User: How can a nanobody grip a site that mixes charged side chains with aromatic and aliphatic ones, spread over helices and loops? The target is an SGNH/GDSL hydrolase family protein from Clostridium sp.

Target sequence: MINSVYVYGDSILRGTILDSSKKTYYSMKENIAQKLQEKFNICVNNKSKFGRTILKGAREIKAMLRKNEECDLVVLEYGGNDCDHRWCEVSINPEGEHIPNTPIDIFEKVYNEIISEIKSKGIQVAVTSLPPIDSERYFNWVTQNGLNKDNVLMWLKDKQTIAHYQELYSLTATKVALQNNCIYIDIRSEFLKQRDYREFMCEDGIHPNEKGQQLIEETISKYLNSHIAI

Starting nanobody: QVQLQESGGGVVGPGGSLRLACAFSGRTSDILVVAWFRQTPGEERDFVAAISLSSGITSYGDFVEGRFTITRDNAKNTVNLQMNFLKPEDTADYYCAAYTHDPGAGTIIYWGQGTQVTVSS

The predicted pose of the binder on its target:
């Protein structure tokens, strides 16, 4: 029986949205936590934070586990920040080696380790896939403020590399979820089913807009209802 | 938070030299790259030069043509732009910019207030 849920993730599950007119980010007043509490009459603690990588998230989850707080399910959403690069360094040194914030092997290892640790406490785990991103918007977004577009593209070889890299992290999250018998919440497919998923994305190409956040909330609710109700 | 202050602007004759300085304070350990841009009224900012604070790798705009040198002094939290063989076309407001990285927001840029360089005959 699931009565207490913790959500650990980044801006995606925090409900963070780009205000295009101000070029700033804000968090929606009603996010996935409020929607789940209302729909299922359960307690939801949303610990997601803007900018979280799995390394930082894992430390926070370990701290929560040491407190032995009542928790029946942990929902995990990581990878979007882990796969990103320091684009100003790419711009100035396009022929150099540039690693993402969390290398893929470390991402996979830490994901497996934290899931195992949560399950060792008798807590169920759900893992989400990542929404798809718009490589063109994101390339323009990261390079608009004085970065050398040609240098960044030289390092990338193709703008689509941005999306392929993020896709690799989403696929790795899926693999980890399946290998550990987690509840799998496939956000990515729900976006890809739309005629044009870019209508669900902010100008930066990487954050869902309000329509995208609603789709995420509906998807998570659907998956939790199906797995809990059976 | 990062704050930037430019200095060293002024008036010089053609062929002259100026040395601009960009002093940064606040969360200076978060700064990855420092760059100089220039701007004339009604125009977009033009890239002049950049330097990585960690690697020391530099990059220059094409119009620089070897005339400018960007250097760093990490101990003093400054970046300098040595400008030699100045031409009237180099007349502009010169701005320094500090590039930081936030995993969530990506690249965040902090701008200085600018310093005027005038090259007059």
């Amino acid at each position: 029986m699931i009565n207490s849920v913790y959500v650990y993730g980044d801006s995606i599950l925090r409900g963070t949205i780009l205000d295009s007119s101000k070029k700033t980010y804000y968090s929606m007043k009603e996010n996935i936590a409020q929607k789940l509490q209302e729909k299922f009459n359960i307690c939801v603690n949303n610990k997601s934070k803007f900018g979280r990588t799995i390394l930082k998230g894992a430390r926070e989850i370990k701290a929560m586990l040491r407190k032995n707080e009542e928790c029946d399910l942990v929902v995990l959403e990581y990878g979007g920040n882990d796969c990103d690069h320091r684009w100003c360094e790419v711009s100035i040194n396009p022929e150099g080696e540039h690693i993402p914030n969390t290398p893929i092997d470390i991402f996979e290892k830490v994901y497996n380790e934290i899931i195992s640790e949560i399950k060792s406490k008798g807590i169920q785990v759900a893992v989400t896939s990542l929404p798809p991103i718009d490589s063109e918007r994101y390339f323009n977004w990261v390079t608009q403020n004085g970065l050398n577009k040609d240098n960044v593209l030289m390092w990338l070889k193709d703008k689509q590399t941005i999306a392929h890299y993020q896709e690799l992290y989403s696929l790795t999250a899926t693999k980890v979820a399946l290998q550990n018998n987690c509840i799998y919440i496939d956000i990515r497919s729900e976006f890809l089913k739309q005629r044009d998923y870019r209508e669900f994305m902010c100008e930066d190409g990487i954050h869902p807009n309000e329509k995208g956040q609603q789709l995420i909330e509906e998807t998570i609710s659907k998956y939790l209802n199906s797995h809990i109700a059976i | 938070q990062v704050q930037l202050q430019e200095s060293g602007g002024g008036v010089v004759g053609p062929g002259g030299s100026l040395r601009l300085a960009c002093a940064f304070s606040g969360r200076t350990s978060d700064i990855l790259v420092v760059a100089w841009f220039r701007q004339t009224p009604g125009e977009e900012r033009d890239f002049v030069a950049a330097i990585s604070l960690s690697s020391g790798i530099t990059s220059y705009g094409d119009f620089v043509e070897g005339r400018f040198t960007i250097t760093r002094d990490n101990a003093k939290n400054t970046v300098n732009l040595q400008m030699n063989f100045l031409k009237p076309e180099d007349t502009a407001d010169y701005y320094c910019a500090a590039y930081t990285h936030d995993p969530g927001a990506g690249t965040i840029i902090y701008w200085g207030q600018g310093t005027q360089v005038t090259v007059s005959s």

Model: It needs to cover nonpolar surface while giving polar groups suitable partners. All structures and binding outcomes here are computed predictions, not measurements. Numbering is sequential along each chain rather than by an antibody scheme, and mutations are always in the binder.

User: Leu32 in CDR1 rests against target Arg86 and Cys88. What does Leu32Arg do?

Model: It is inferior to the start by the score. The arginine still meets Cys88 but puts positive charge beside Arg86, so repulsion is a likely cause.

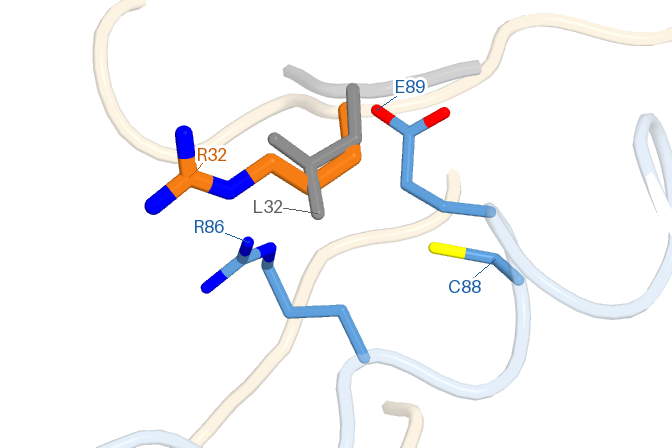
Leu32Arg near target Arg86, Cys88 and Glu89, with the old side chain gray, the new one orange and target residues blue. These views use one predicted model apiece and draw its polar contacts as dashes; the text follows the consensus of the predictions, so the two can differ.

User: Gly104 in CDR3 grazes target Phe50, Gly51 and Asn81. How about Gly104Tyr?

Model: The score rates it inferior. The ring lies against target Tyr25 and Phe50, but binder Ser52 loses target Ile92 and binder His101 loses target Arg86. Accommodating a side chain here may disturb the fit elsewhere.

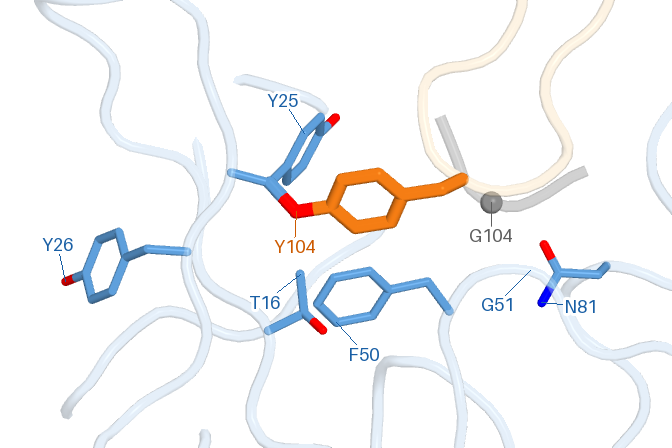
Gly104Tyr with target Tyr25, Phe50, Gly51 and Asn81.

User: What about Val33Asn, Ile51Ser and Tyr99Ala together? Val33 in CDR1 contacts target Cys88 and Ile92, Ile51 in CDR2 brushes Ile92, and Tyr99 in CDR3 covers Cys88 and Leu147.

Model: That variant is far inferior, with no reliable pose predicted. Losing nonpolar cover around Cys88 may matter, though no single mutation can be blamed.

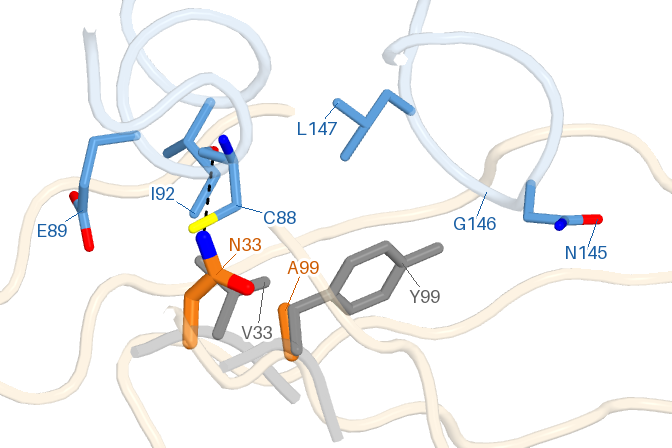
Val33Asn and Tyr99Ala with target Cys88, Ile92 and Leu147.

User: And Val33Phe alone, at that same contact with Cys88 and Ile92?

Model: By the score it is far inferior, and its placement is uncertain. Phenylalanine is also nonpolar, so valine's compact shape probably counts.

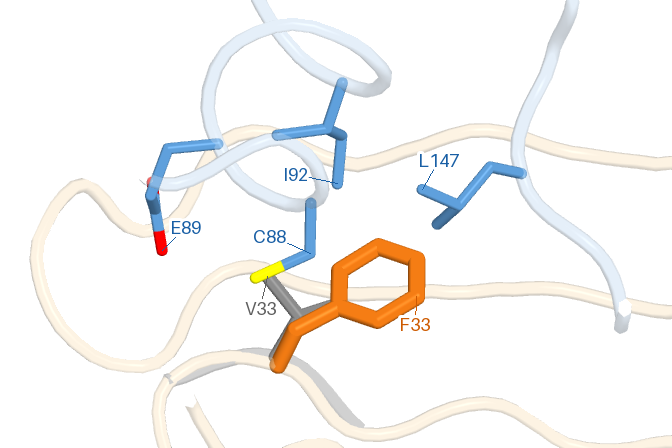
Val33Phe with target Cys88, Glu89, Ile92 and Leu147.

User: Take Ile51Val, Ile57Leu and Gly104Arg. Ile57 in CDR2 touches target Asn93, while Ile51 skims target Ile92 and Gly104 lies near target Phe50.

Model: The combination is far inferior and yields no dependable pose. Arginine is the most drastic substitution and may crowd CDR3, but its effect is not isolated.

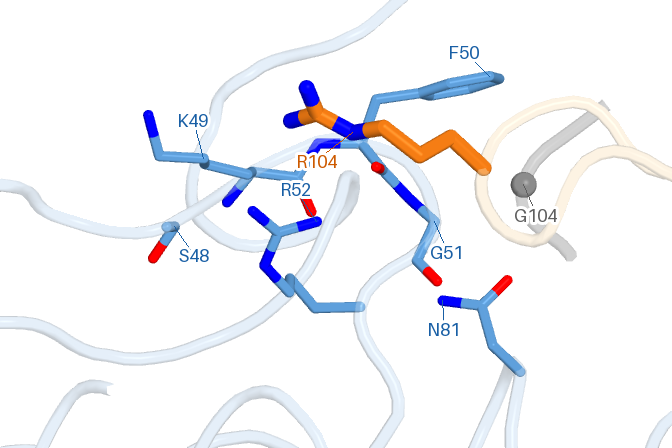
Gly104Arg, laid onto the earlier pose, with target Phe50, Gly51, Arg52 and Asn81.

User: What does Leu32Phe make of leucine's place against target Arg86 and Cys88?

Model: An inferior variant results. The ring keeps only Arg86, the pose shifts, and binder Ser52 loses target Ile92. Shape, as well as charge, seems to matter here.

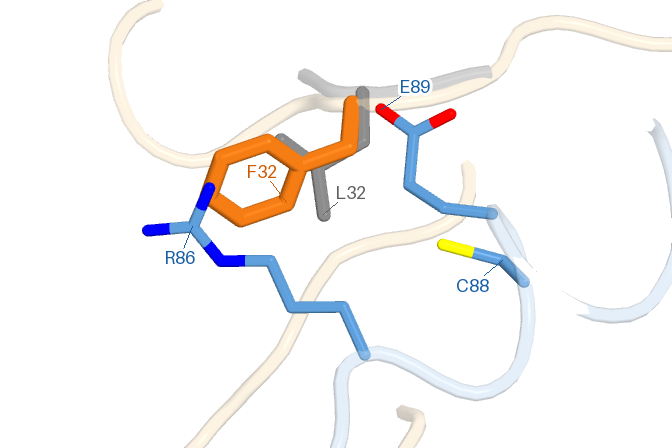
Leu32Phe with target Arg86, Cys88 and Glu89.

User: Ala105 in CDR3 leans on target Phe50. What happens with Ala105Gly?

Model: It is superior by the score and becomes the best design so far. The binder backbone now hydrogen-bonds from Gly105 to target Trp141 and from Gly104 to target Tyr25, while binder Pro103 takes over Phe50. Glycine's flexibility probably lets the loop settle differently, outweighing lost contacts with target Arg86, Ile92 and Gly146.

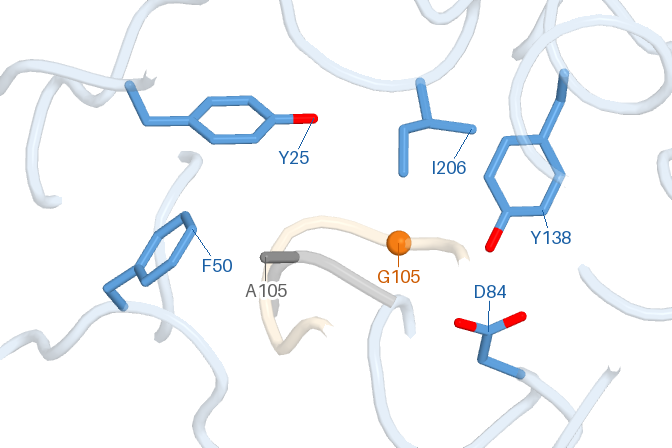
Ala105Gly with target Tyr25, Phe50, Asp84 and Tyr138.

User: On that design, consider Ser52Leu, Asp102Leu and Gly105Pro. Ser52 in CDR2 hydrogen-bonds to target Glu89, Asp102 in CDR3 grazes target Tyr25, and Gly105 bonds to target Trp141.

Model: The score marks this far inferior. Leu52 lies against Glu89 and target Ile92, Leu102 finds no stable partner, and Pro105 meets Tyr25 and target Phe50. Both hydrogen bonds disappear, which plausibly contributes: leucine lacks serine's hydroxyl, and proline has no backbone NH.

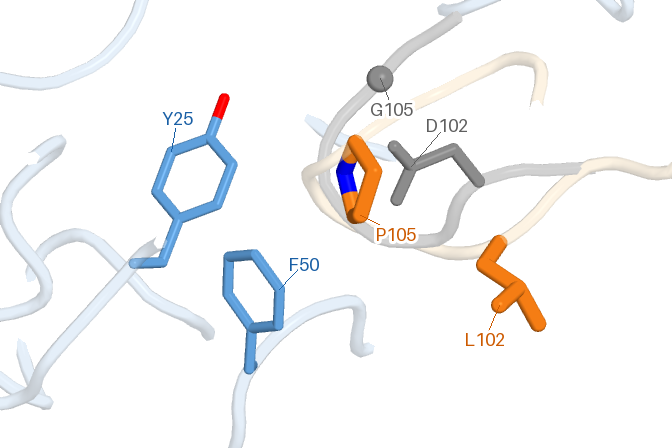
Gly105Pro and Asp102Leu with target Tyr25 and Phe50, the old binder laid onto the new pose.

User: How does Leu32Tyr fare, replacing the leucine beside target Arg86 and Cys88?

Model: It comes out far inferior, without a trustworthy pose. As with phenylalanine, a ring appears to fit poorly, though the contacts cannot explain the larger drop.

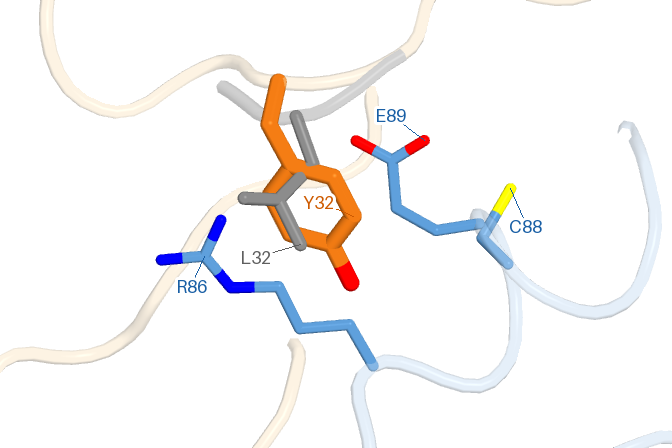
Leu32Tyr with target Arg86, Cys88 and Glu89.

User: What of Ile57Thr, Tyr99Asn and Gly106Ile? Ile57 meets target Asn93, Tyr99 covers target Cys88 and Leu147, and Gly106 in CDR3 skims target Asp84, Trp87, Tyr138 and Val142.

Model: Together they are far inferior, and the model cannot place the binder confidently. Removing the ring or crowding the glycine's position could each be responsible.

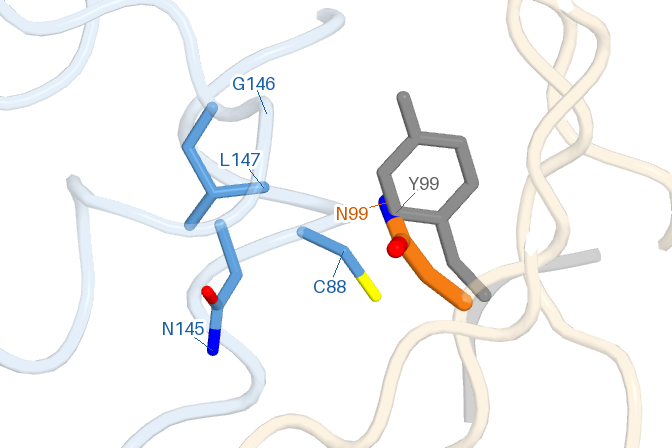
Tyr99Asn with target Cys88, Asn145, Gly146 and Leu147.

User: Suppose we combine Leu32Ile, Ser52Ala and Gly106Ala, changing the residues at target Arg86 and Cys88, at Glu89, and near Tyr138, respectively.

Model: Small as the changes are, the variant is far inferior by the score, with no settled pose. Alanine cannot make serine's side-chain hydrogen bond, which is one possible cause among several.

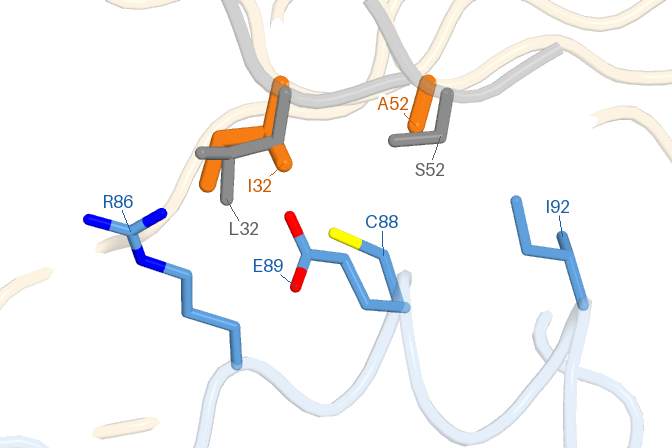
Leu32Ile and Ser52Ala with target Arg86, Cys88 and Glu89.

User: And Val33Pro, Thr107Phe and Ile109Leu? Val33 sits on target Cys88 and Ile92; in CDR3, Thr107 brushes target Cys88 and Leu147, and Ile109 contacts target Asn145.

Model: This set is far inferior, and no convincing complex emerges. Proline may distort the backbone, or phenylalanine may be too bulky; the effects cannot be separated.

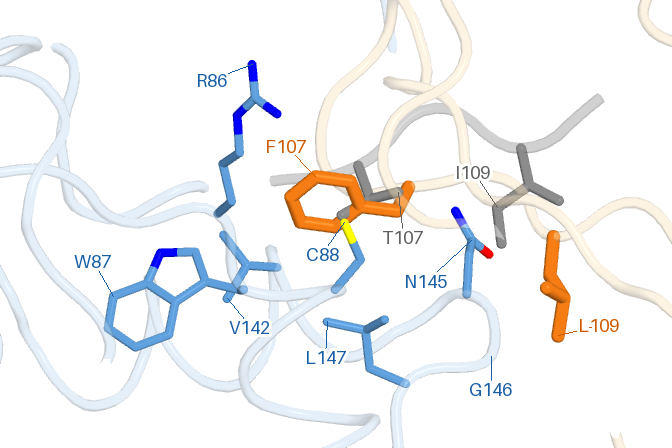
Thr107Phe and Ile109Leu with target Trp87, Cys88, Asn145 and Leu147.

User: How do Val33Glu, Ser54Thr and Gly104Asn do? Val33 contacts target Cys88 and Ile92, Ser54 in CDR2 grazes target Glu89, and Gly104's backbone bonds to target Tyr25.

Model: By the score they are far inferior, and the pose is unresolved. A carboxylate on a nonpolar patch near Glu89 looks costly, although the lost glycine may also matter.

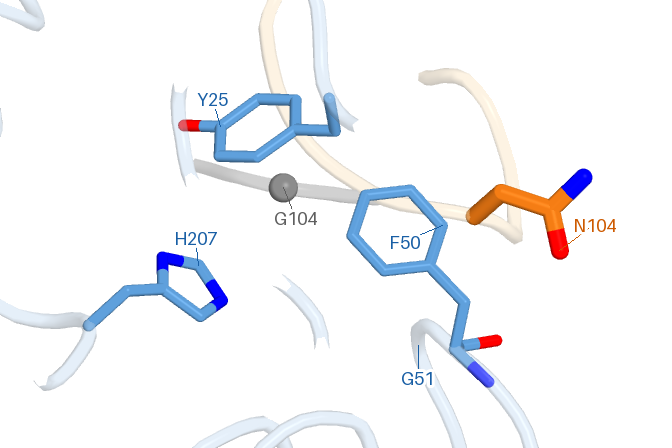
Gly104Asn, laid onto the earlier pose, with target Tyr25, Phe50, Gly51 and His207.

User: Ser59 in CDR2 touches target Ile92. What follows from Ser59Glu?

Model: It is inferior to the best design so far. Glutamate hydrogen-bonds to target Asn148, but binder Gly104 and Gly105 lose their bonds to target Tyr25 and Trp141. The new bond seems to come at the expense of CDR3's seating.

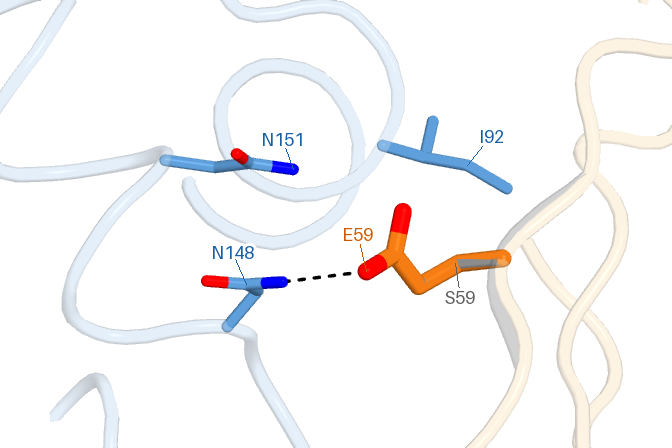
Ser59Glu with target Ile92, Asn148 and Asn151, the old binder laid onto the new pose.

User: What about Asp102Arg, Pro103Tyr and Thr107Val, all in CDR3? Asp102 brushes target Tyr25, Pro103 rests on target Phe50, and Thr107 skims target Cys88 and Leu147.

Model: The score finds this variant superior, so all three carry forward. Arg102 lies against Tyr25, Tyr103 covers target Gly51 and Thr53 and hydrogen-bonds to target Arg86, and Val107 makes only light contacts. Binder His101 regains Arg86, Gly104 trades Tyr25 for a backbone bond to target Asn81, and Gly105 loses target Trp141. Broader coverage probably helps, but no one mutation can take the credit.

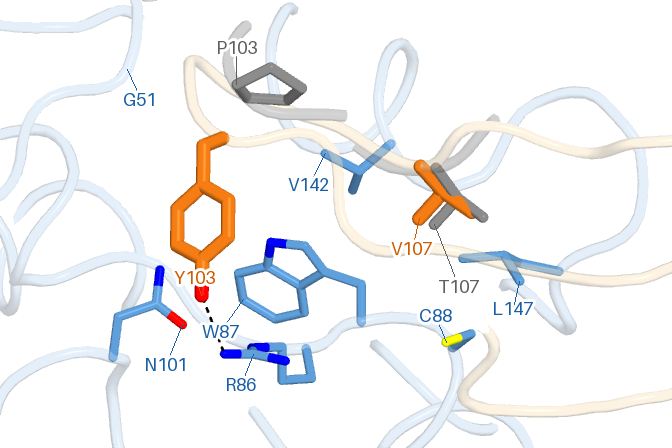
Pro103Tyr and Thr107Val with target Gly51, Arg86, Trp87 and Val142.

User: Ile109 contacts target Asn145. What does Ile109Ala change?

Model: It is superior by the score and joins the best design so far. Alanine still touches Asn145. Binder Tyr99 now meets that residue too, moving its hydrogen bond from the backbone of target Gly146 to that of Asn145, and binder Tyr103 reaches target Asn101. The smaller side chain may allow a closer fit.

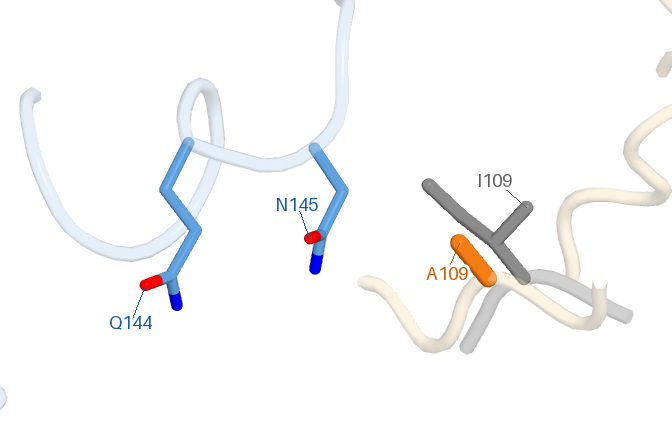
Ile109Ala with target Gln144 and Asn145.

User: Gly106 lightly touches target Asp84, Tyr138 and Val142. How does Gly106Glu fare?

Model: It proves far inferior. Glutamate lies against target Trp141, and despite some new contacts, the binder's framework Phe37 loses target Gly146, Tyr99 loses its packing against target Asn145, and His101 loses its hydrogen bond to target Asn101. Since variants with alanine or isoleucine here also drop, limited room is a plausible explanation, perhaps compounded by Asp84's like charge.

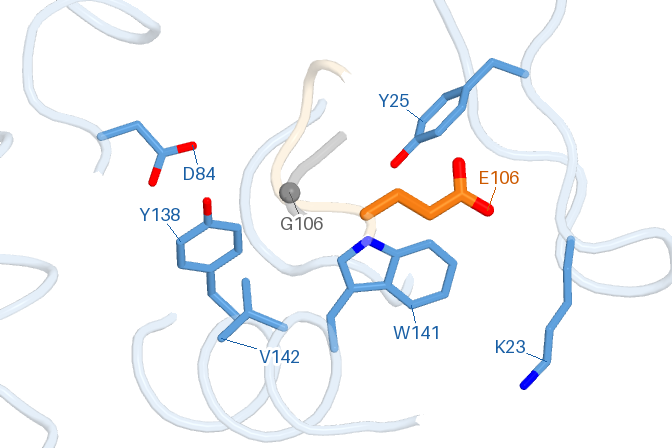
Gly106Glu with target Asp84, Tyr138, Trp141 and Val142.

User: Which design is best overall?

Model: The one carrying Asp102Arg, Pro103Tyr, Ala105Gly, Thr107Val and Ile109Ala, all in CDR3. It is far superior to the start by the score, and its interface is predicted confidently.

Final sequence: QVQLQESGGGVVGPGGSLRLACAFSGRTSDILVVAWFRQTPGEERDFVAAISLSSGITSYGDFVEGRFTITRDNAKNTVNLQMNFLKPEDTADYYCAAYTHRYGGGVIAYWGQGTQVTVSS

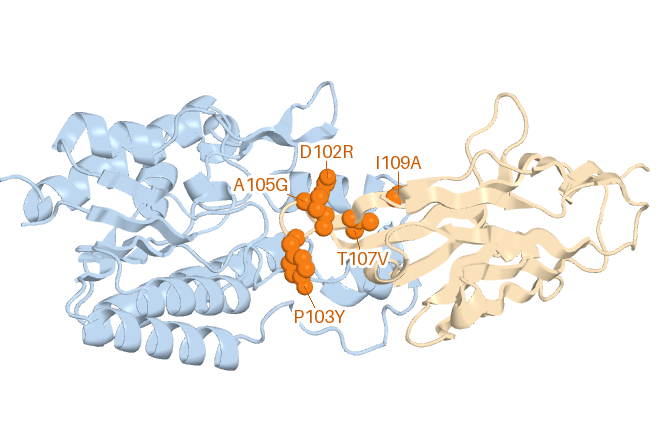
The final complex, with the target pale blue, the binder pale orange and side chains that differ from the start as orange spheres.

User: So what does this target want from a binder?

Model: Around the target's Cys88, Glu89 and Ile92, the predictions favor aliphatic Leu32 and Val33, with Ser52's hydroxyl bonding to Glu89. Binder Tyr99 spans target Cys88, Asn145 and Leu147, with a small alanine at binder position 109.

They also favor larger, polar-capable side chains in CDR3: His101 bonding to target Asn101, Arg102 against target Tyr25 and Phe50, and Tyr103 bonding to target Arg86. Glycines follow at 104 to 106. In the final model, Gly104's backbone bonds to target Asn81 and His207 and Gly105's to target Trp141, while Val107 rests on target Trp87.

The predictions argue against positive charge or rings at binder position 32, a ring at 33, glutamate at 59, and side chains on those glycines. Replacing Ser52 or Tyr99 also looks risky, though that evidence comes only from combined mutations.